The binding site on the DUF2147 domain-containing protein from Phaeodactylibacter posed a problem of mixed chemistry. Its strands and loops placed tyrosines, tryptophans and aliphatic side chains beside charged residues and exposed backbone, so a binder had to cover nonpolar surface without leaving polar groups unpaired. The starting design was a 74-residue minibinder with a short N-terminal strand and three helices.

Target sequence: MMKYSGLPVLLFFLIPVAAAAQYDFSGSWAGKLTQNEGGYTPEYDFELYLVQKGKHITGRSYVKTGRIHAVMELHGEVVDGKWVNLTETRILDNWKYDDMDWCYKTIRLRLFTDGKRQRLEGGWSGTTGSHADCVPGEISLAKQVPRA

Starting binder sequence: QPQSKIDLSGLTEAERAIVREELAKIEEGMSNEEANAFRKRLVEAIREAKKKKGGNLTLEEVLAVIKAVHAEFQ

Co-folded model of the target and the binder:
Amino acid sequence: MMKYSGLPVLLFFLIPVAAAAQYDFSGSWAGKLTQNEGGYTPEYDFELYLVQKGKHITGRSYVKTGRIHAVMELHGEVVDGKWVNLTETRILDNWKYDDMDWCYKTIRLRLFTDGKRQRLEGGWSGTTGSHADCVPGEISLAKQVPRA
Amino acid sequence: QPQSKIDLSGLTEAERAIVREELAKIEEGMSNEEANAFRKRLVEAIREAKKKKGGNLTLEEVLAVIKAVHAEFQ
């Protein structure tokens, strides 16, 4: 009856927990944001600047087409390890025509990896500050290569 | 992403792209205040042209309205 039944089980539990790294969404992500038919323009330049701590994300978004642009504060969380949910909370800087309102976006993105290349793909929806529904769309971003 | 009040109903996505490119060219030389005033006037002019026609404008008709409104700002 001389067995190591307690020690091997503990080692297995500790190893998986210590080795289970979360996907890291931190960094700069750049690409496109689209709007379905009925939006102002079908495509915008779109960027995310994210900082991840545990499951929590803070950061900023940047959207631009022509002379209109916005920088918005956002926060979010990692869901199921490979998804991120983001919510834009306030406009930090912008310019737009007077008869327009920015969408405060709710964003769901999935991480795709191919070697060192990483992409975020998913959808967005949202409302204006006056609570009107925005024409929704999709987001497709690539992680920017860090500087040396 | 804002919604525009310029009514381009009836135009295809390719035709809308031509309109957006033309507006970008015109507005390139404008201050933000001028571009804003131009867009407001254009919304009205498109609405008026559609009312007079009784229907959607063609690409050619939209571009003609844009040219006429642009001339008001020269």
């Amino acid at each position: 009856m001389m067995k190591y039944s307690g020690l091997p089980v503990l080692l297995f539990f500790l190893i998986p927990v210590a080795a289970a790294a979360q996907y890291d969404f931190s960094g700069s992500w750049a690409g496109k944001l689209t709007q379905n038919e009925g939006g102002y323009t079908p495509e915008y330049d779109f960027e995310l600047y994210l900082v991840q701590k545990g499951k929590h994300i803070t950061g900023r978004s940047y959207v631009k087409t022509g002379r209109i642009h916005a920088v918005m504060e956002l926060h979010g969380e990692v869901v199921d390890g490979k998804w991120v949910n983001l919510t834009e909370t306030r406009i930090l800087d912008n310019w737009k025509y007077d008869d327009m309102d920015w969408c405060y976006k709710t964003i769901r993105l999935r991480l795709f990896t191919d070697g060192k290349r990483q992409r975020l793909e998913g959808g967005w929806s949202g409302t204006t500050g006056s609570h009107a529904d925005c024409v929704p769309g999709e987001i497709s971003l690539a992680k920017q290569v860090p500087r040396a | 992403q804002p919604q525009s009040k310029i009514d381009l109903s009836g135009l295809t996505e390719a035709e809308r792209a031509i309109v957006r490119e033309e507006l970008a060219k015109i507005e390139e030389g404008m201050s933000n205040e001028e571009a804003n005033a131009f867009r407001k006037r254009l919304v009205e002019a498109i609405r008026e042209a559609k009312k007079k026609k009784g229907g959607n404008l063609t690409l050619e008709e939209v571009l003609a309205v844009i040219k006429a409104v642009h001339a008001e700002f020269q």

All structures and outcomes were computed rather than measured, with each effect drawn from a comparison of predicted interfaces. Each variant was built on and compared with the current lead, the best design up to that point.

The first variant changed methionine 30 to leucine and asparagine 36 to leucine, and modelled binding moved downward from the starting design. Binder loop residue 30 kept its backbone hydrogen bond to target Arg67. In helix 2, Leu36 lay against target Trp95 and Tyr97 but lacked the asparagine's hydrogen bond to the Asp98 backbone, a loss that nonpolar contact apparently did not repay.

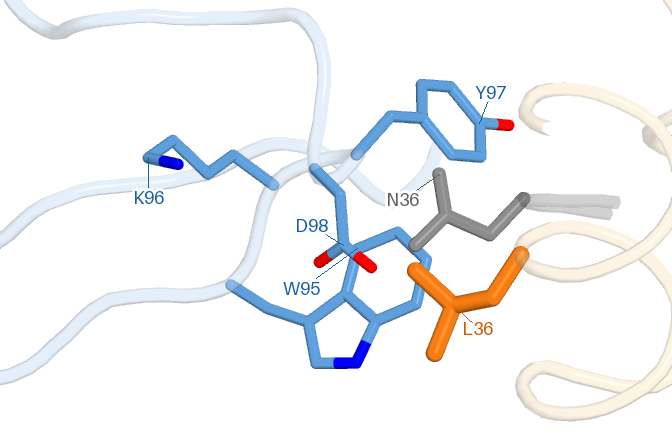
Asparagine 36 to leucine beside target Trp95, Tyr97 and Asp98, with the old side chain gray, the new one orange and target residues blue. Here and below, any dashes link polar atoms that lie close in one sampled model; the text goes by what most predictions agree on, which may be fewer bonds.

Changing serine 4 to methionine and asparagine 32 to leucine made the binder stick far less tightly in the prediction. Ser4 in the strand had rested on target Tyr40, while Asn32 in helix 2 had hydrogen-bonded to target Arg67 and touched Trp95. The variant could not be placed reliably, so its contacts offered no explanation.

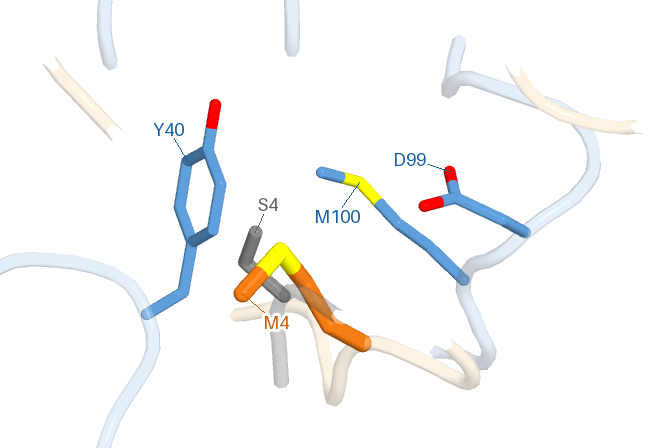
Serine 4 to methionine, with target Tyr40, Asp99 and Met100.

Proline 2 to isoleucine with glutamine 3 to asparagine was predicted to enhance affinity, and this variant became the current lead. Ile2 retained the proline's contacts with target Tyr40, Ile68, Met100 and Trp102, added Lys96 and Asp101, and hydrogen-bonded through its backbone to Tyr44. Where Gln3 had only grazed the target, Asn3 paired backbones with target Asp101, touched Thr128 and hydrogen-bonded to the Asp133 backbone. Removing proline frees a backbone NH and may have helped the strand settle, although neither edit was tested alone.

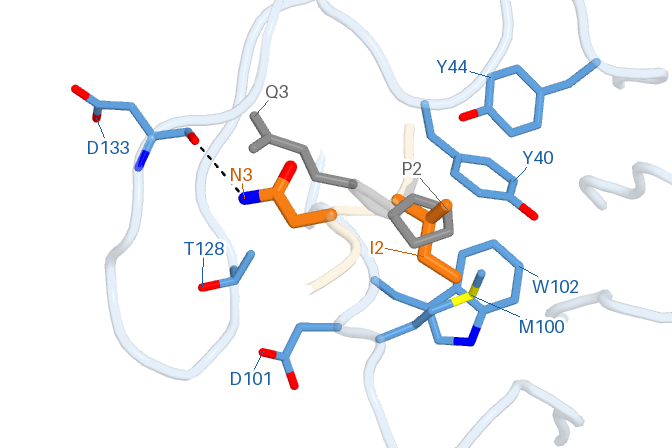
Proline 2 to isoleucine and glutamine 3 to asparagine, with target Tyr40, Tyr44, Asp101, Trp102 and Asp133.

After arginine 20 to methionine and methionine 30 to glycine, computed binding moved neither up nor down appreciably, and the edits were not kept. Position 20 in helix 1 exchanged contacts with target Thr41, Pro42 and the Tyr40 backbone for packing against Tyr40, and Gly30 lost the backbone bond to target Arg67. New interactions, including a salt bridge from binder Arg39 to target Asp99, may have compensated.

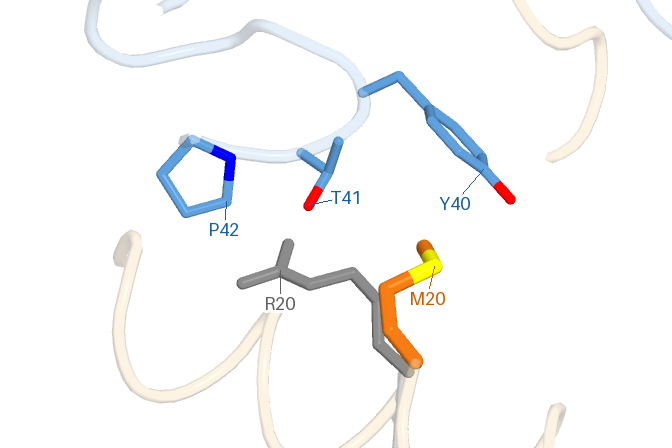
Arginine 20 to methionine, with target Tyr40, Thr41 and Pro42.

Isoleucine 6 to leucine with alanine 71 to lysine made the modelled binder hold far more tightly, and both edits were carried forward. Loop residue 6 only brushed target Asp99 before and after, and residue 71 in helix 3 had no persistent target contact in either form. Elsewhere, binder Arg20 and Arg39 gained hydrogen bonds to target Thr41 and Tyr97, respectively. The edited residues' own contacts did not explain the gain, which may have been indirect.

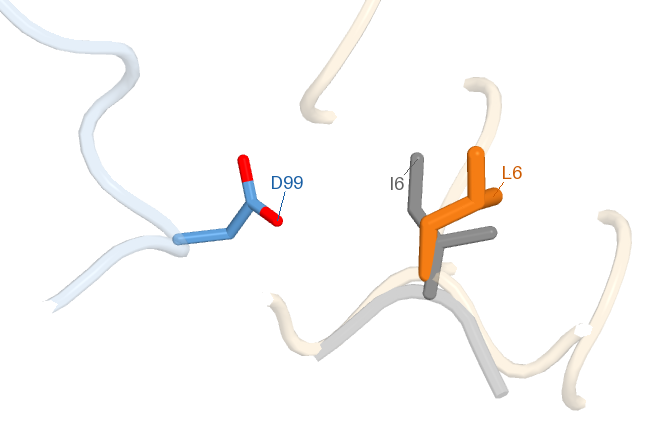
Isoleucine 6 to leucine, with target Asp99.

Glutamine 1 to leucine with methionine 30 to tryptophan was predicted to reduce affinity. Gln1 had nestled among target Leu33, Tyr44, Val63, Trp102 and Trp124, hydrogen-bonding to Lys105 and pairing backbones with Cys103. Leu1 lost both of those bonds and shifted toward target Tyr40 and Ile68. Since Trp30 kept the backbone bond to target Arg67, the loss of glutamine was the likelier cause.

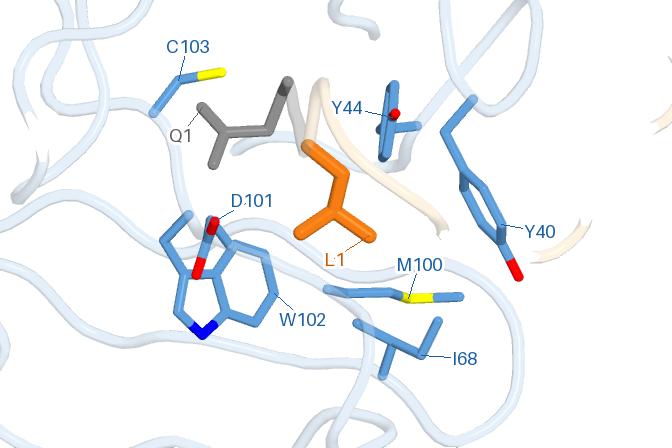
Glutamine 1 to leucine, with target Tyr40, Tyr44, Ile68, Trp102 and Cys103.

With the single edit asparagine 32 to methionine, modelled binding moved sharply downward. Met32 still touched target Trp95 but lost the hydrogen bond to Arg67, and binder Ser31 and Ala35 also lost their contacts with that arginine. The asparagine amide, a much better hydrogen-bond acceptor than methionine sulfur, probably held target Arg67 against the start of helix 2.

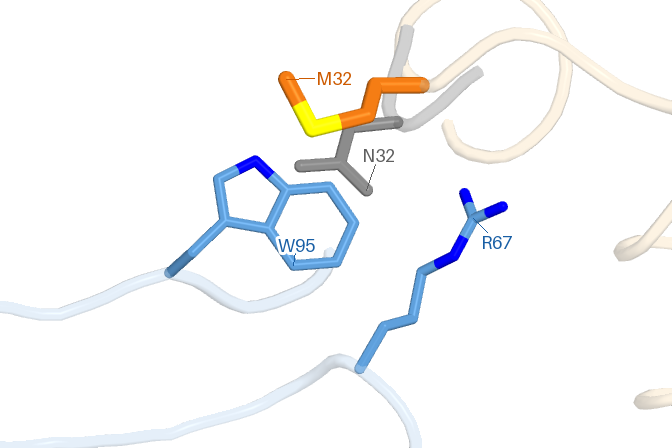
Asparagine 32 to methionine, with target Arg67 and Trp95.

Arginine 20 to isoleucine, on its own, loosened the binder's predicted hold. Arg20 had hydrogen-bonded to target Thr41 and lain along Thr41 and Pro42, whereas the shorter, nonpolar Ile20 met only Tyr40. Binder Glu13 also lost its bond to the backbone of target Gly38. Arginine seemed better suited to this loop, though the earlier methionine variant showed that its loss could be tolerated.

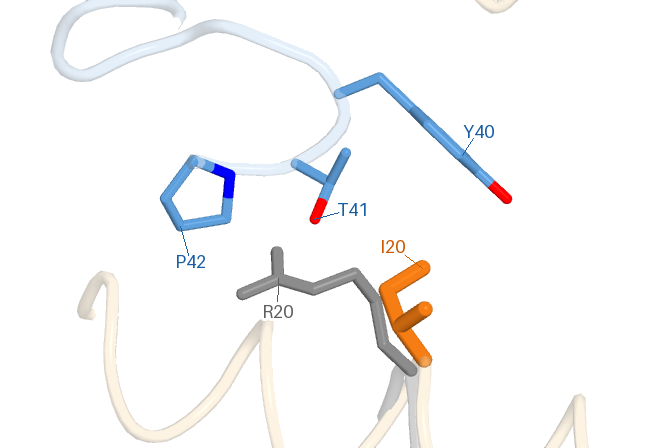
Arginine 20 to isoleucine, with target Tyr40, Thr41 and Pro42.

Isoleucine 2 to phenylalanine was predicted to reduce affinity greatly. The ring stayed among target Tyr40, Ile68, Met100 and Trp102 and touched Tyr44, but the backbone bond to Tyr44 and the contacts with Lys96 and Asp101 disappeared. Neighbouring binder Gln1 also parted from target Leu33, suggesting that the bulkier side chain had displaced the strand.

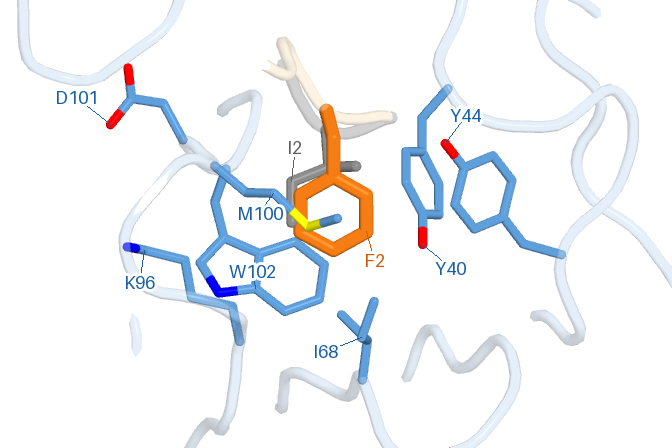
Isoleucine 2 to phenylalanine, with target Tyr40, Tyr44, Ile68, Met100 and Trp102.

Following alanine 35 to leucine and asparagine 36 to isoleucine, both in helix 2, computed binding fell steeply. Leu35 added target Trp95 and Tyr97 to the alanine's contact with Arg67, while Ile36 touched Trp95 and gave up the hydrogen bonds to target Asp98. As with leucine at position 36, losing the amide was a plausible cause, but the pairing left this uncertain.

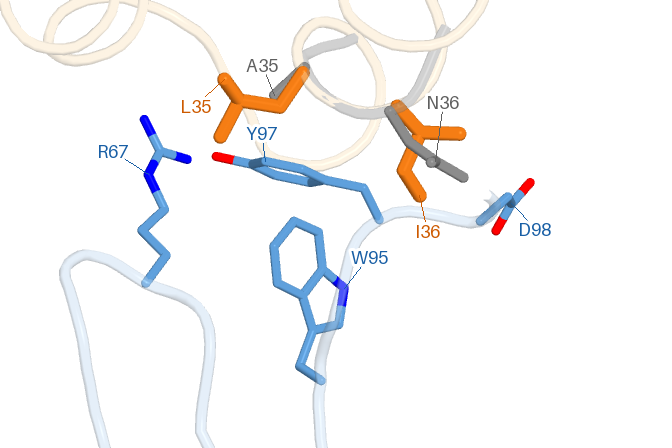
Alanine 35 to leucine and asparagine 36 to isoleucine, with target Arg67, Trp95, Tyr97 and Asp98.

Alanine 35 to phenylalanine made the binder stick more tightly in the model, and this variant became the current lead. Ala35 had touched target Arg67, whereas Phe35 rested against Tyr97. Salt bridges also formed from binder Glu27 to target Arg67 and from binder Arg39 to target Asp99. Contact between the aromatic rings and these charge pairs presumably outweighed losses elsewhere, including the bond from binder Arg20 to target Thr41.

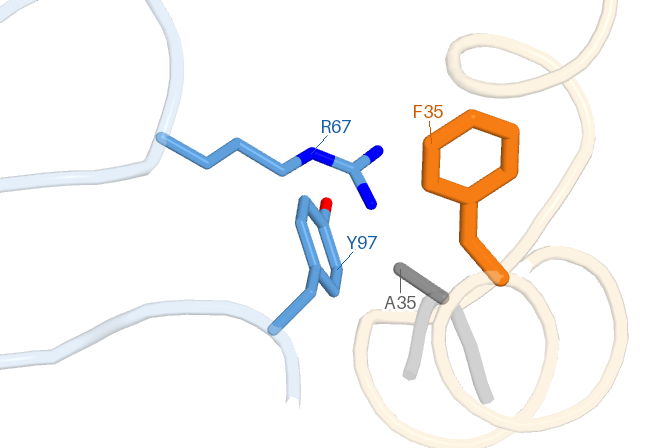
Alanine 35 to phenylalanine, with target Arg67 and Tyr97.

Arginine 16 to histidine with asparagine 36 to tyrosine was predicted to lower affinity by a wide margin. In helix 1, His16 lost only glancing contacts with target Gly38 and Gly39. Tyr36 still touched target Tyr97 and hydrogen-bonded to Asp98, but no longer to its backbone. Every replacement of binder Asn36 had lost that backbone bond, which suggested that a short amide fitted here better than a long polar ring or a hydrocarbon.

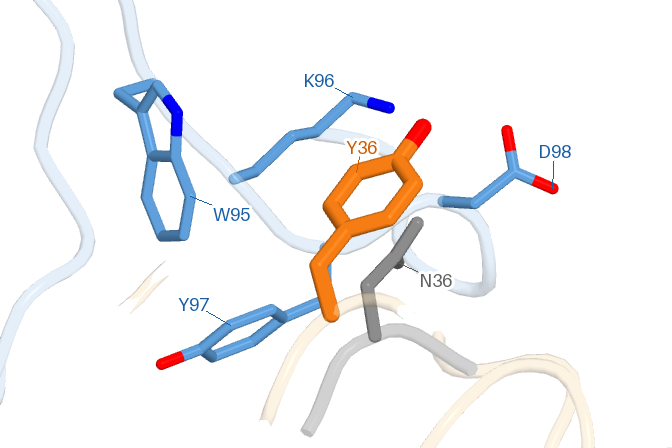
Asparagine 36 to tyrosine, with target Trp95, Tyr97 and Asp98.

After asparagine 3 to methionine and arginine 16 to asparagine, modelled binding stayed about level, and the current lead was retained. Met3 kept the backbone pairing with target Asp101 and the contacts with Thr128 and Cys134, trading the bond to Asp133 for packing against Val135. Asn16 made no lasting target contact. Position 3 thus appeared to depend more on its backbone than on a particular side chain.

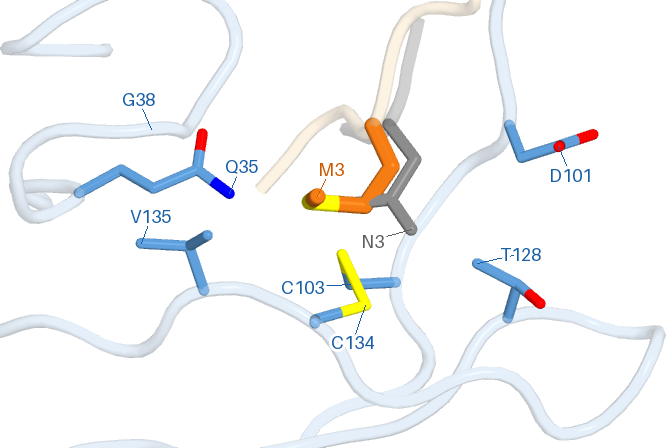
Asparagine 3 to methionine, with target Asp101, Thr128, Cys134 and Val135.

Arginine 20 to phenylalanine with valine 43 to asparagine left the binder less tightly attached in the prediction. Like the other nonpolar replacements at that position, Phe20 left target Thr41 and Pro42 for Tyr40. In helix 2, Asn43 replaced the valine's packing against target Asp99 with a hydrogen bond, and binder Arg39 lost contact with target Met100. Either edit could have been responsible.

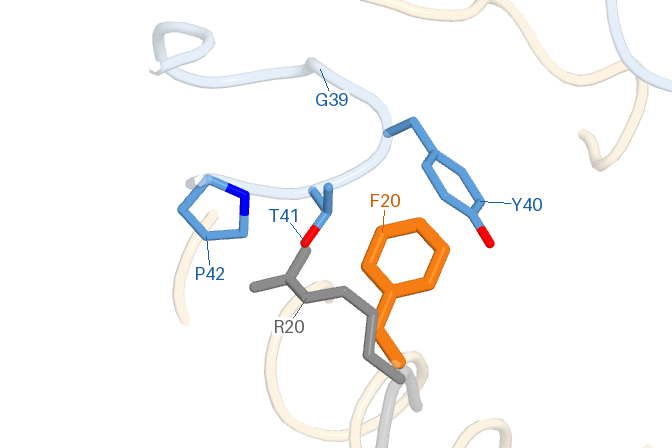
Arginine 20 to phenylalanine, with target Gly39, Tyr40, Thr41 and Pro42.

Leucine 6 to tyrosine with glutamate 27 to tryptophan was predicted to reduce affinity severely. Leu6 had only skimmed target Asp99, but Glu27 in helix 1 had formed a salt bridge with target Arg67 and a hydrogen bond with Tyr97. Tryptophan cannot supply that charge, although no dependable binding geometry emerged to support this explanation.

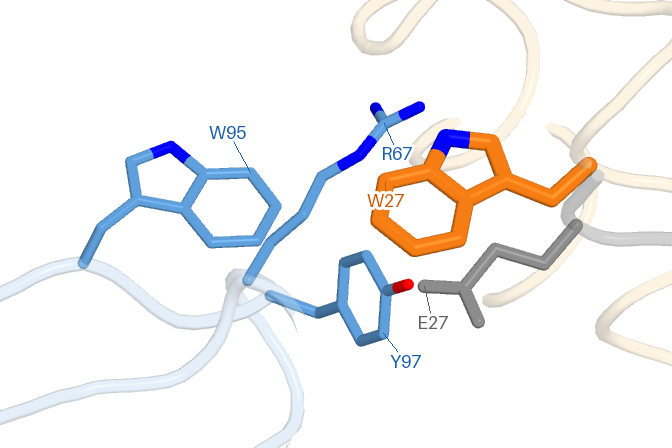
Glutamate 27 to tryptophan, with target Arg67, Trp95 and Tyr97.

With isoleucine 2 to valine, computed binding scarcely moved, and isoleucine was kept. Val2 lost contact with target Lys96 but preserved the remaining packing and the backbone bond to Tyr44. Set beside the phenylalanine result, this suggested that the pocket suited compact, beta-branched side chains, which also favor strand geometry.

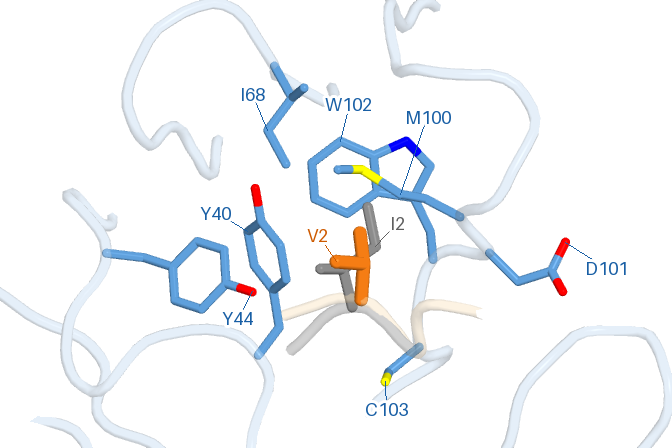
Isoleucine 2 to valine, with target Tyr40, Tyr44, Ile68, Met100 and Trp102.

Isoleucine 2 to methionine with phenylalanine 35 to arginine made the predicted hold far weaker. The edits removed both the branched residue beside target Ile68 and Trp102 and the ring against Tyr97. A positive charge near target Arg67 may also have been unfavorable, but the binder's placement was too uncertain to assign new contacts.

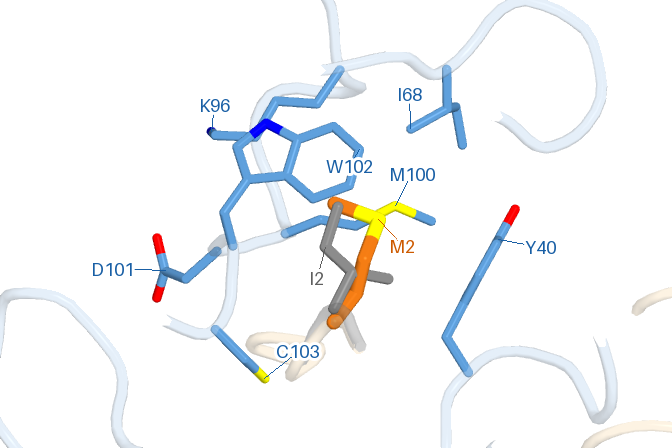
Isoleucine 2 to methionine, with target Tyr40, Ile68, Met100 and Trp102.

Serine 4 to threonine with glutamate 28 to serine was predicted to roughly preserve affinity, and the edits were not adopted. Thr4, which retains a hydroxyl, touched target Tyr40 and hydrogen-bonded to Asp99 as serine had. Residue 28 in helix 1 remained in only marginal contact with target Arg67.

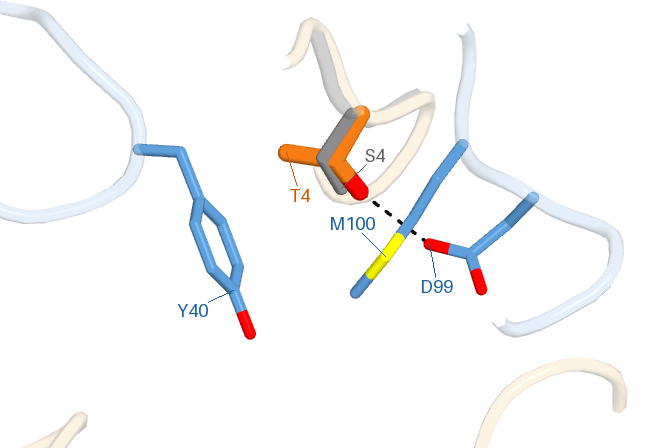
Serine 4 to threonine, with target Tyr40, Asp99 and Met100.

The best design overall carried proline 2 to isoleucine, glutamine 3 to asparagine, isoleucine 6 to leucine, alanine 35 to phenylalanine and alanine 71 to lysine. It was predicted to bind far better than the starting design, and its interface was modelled with confidence.

Final binder sequence: QINSKLDLSGLTEAERAIVREELAKIEEGMSNEEFNAFRKRLVEAIREAKKKKGGNLTLEEVLAVIKAVHKEFQ

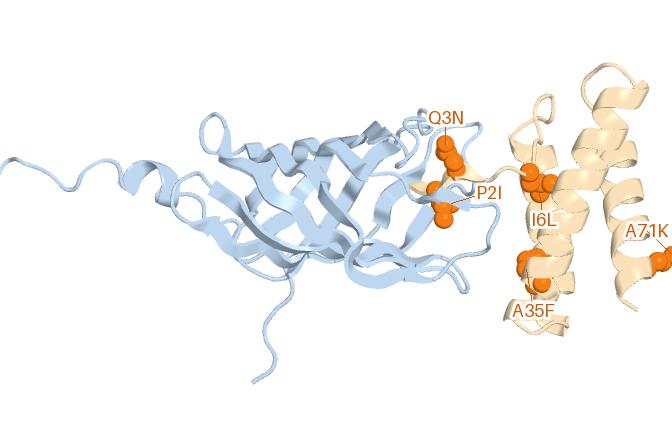
The whole final complex, with the target pale blue, the binder pale orange and side chains that differ from the start shown as orange spheres.

The predictions favored a binder that engaged this target mainly through its N-terminal strand and the region where helix 1 turns into helix 2. In the strand, they favored glutamine at position 1, reaching target Lys105, and isoleucine or valine at position 2. Position 3 accepted asparagine or methionine with its backbone paired to target Asp101, and position 4 accepted serine or threonine, offering a small hydroxyl to target Asp99.

On the helices, the favored arrangement set binder Phe35 against target Tyr97 and surrounded it with polar partners: binder Glu27 and Asn32 for target Arg67, binder Asn36 for the backbone of target Asp98, and binder Arg39 and Lys40, neither of them edited, for target Asp99 and Asp98. Arginine was the safest choice at binder position 20, and the Leu6 and Lys71 pair was favored despite having little direct contact. The predictions argued most directly against phenylalanine at position 2 and methionine at position 32. On the less certain evidence of paired edits, they also disfavored exchanging the polar residues at positions 1, 27 and 36 for nonpolar or bulky aromatic ones.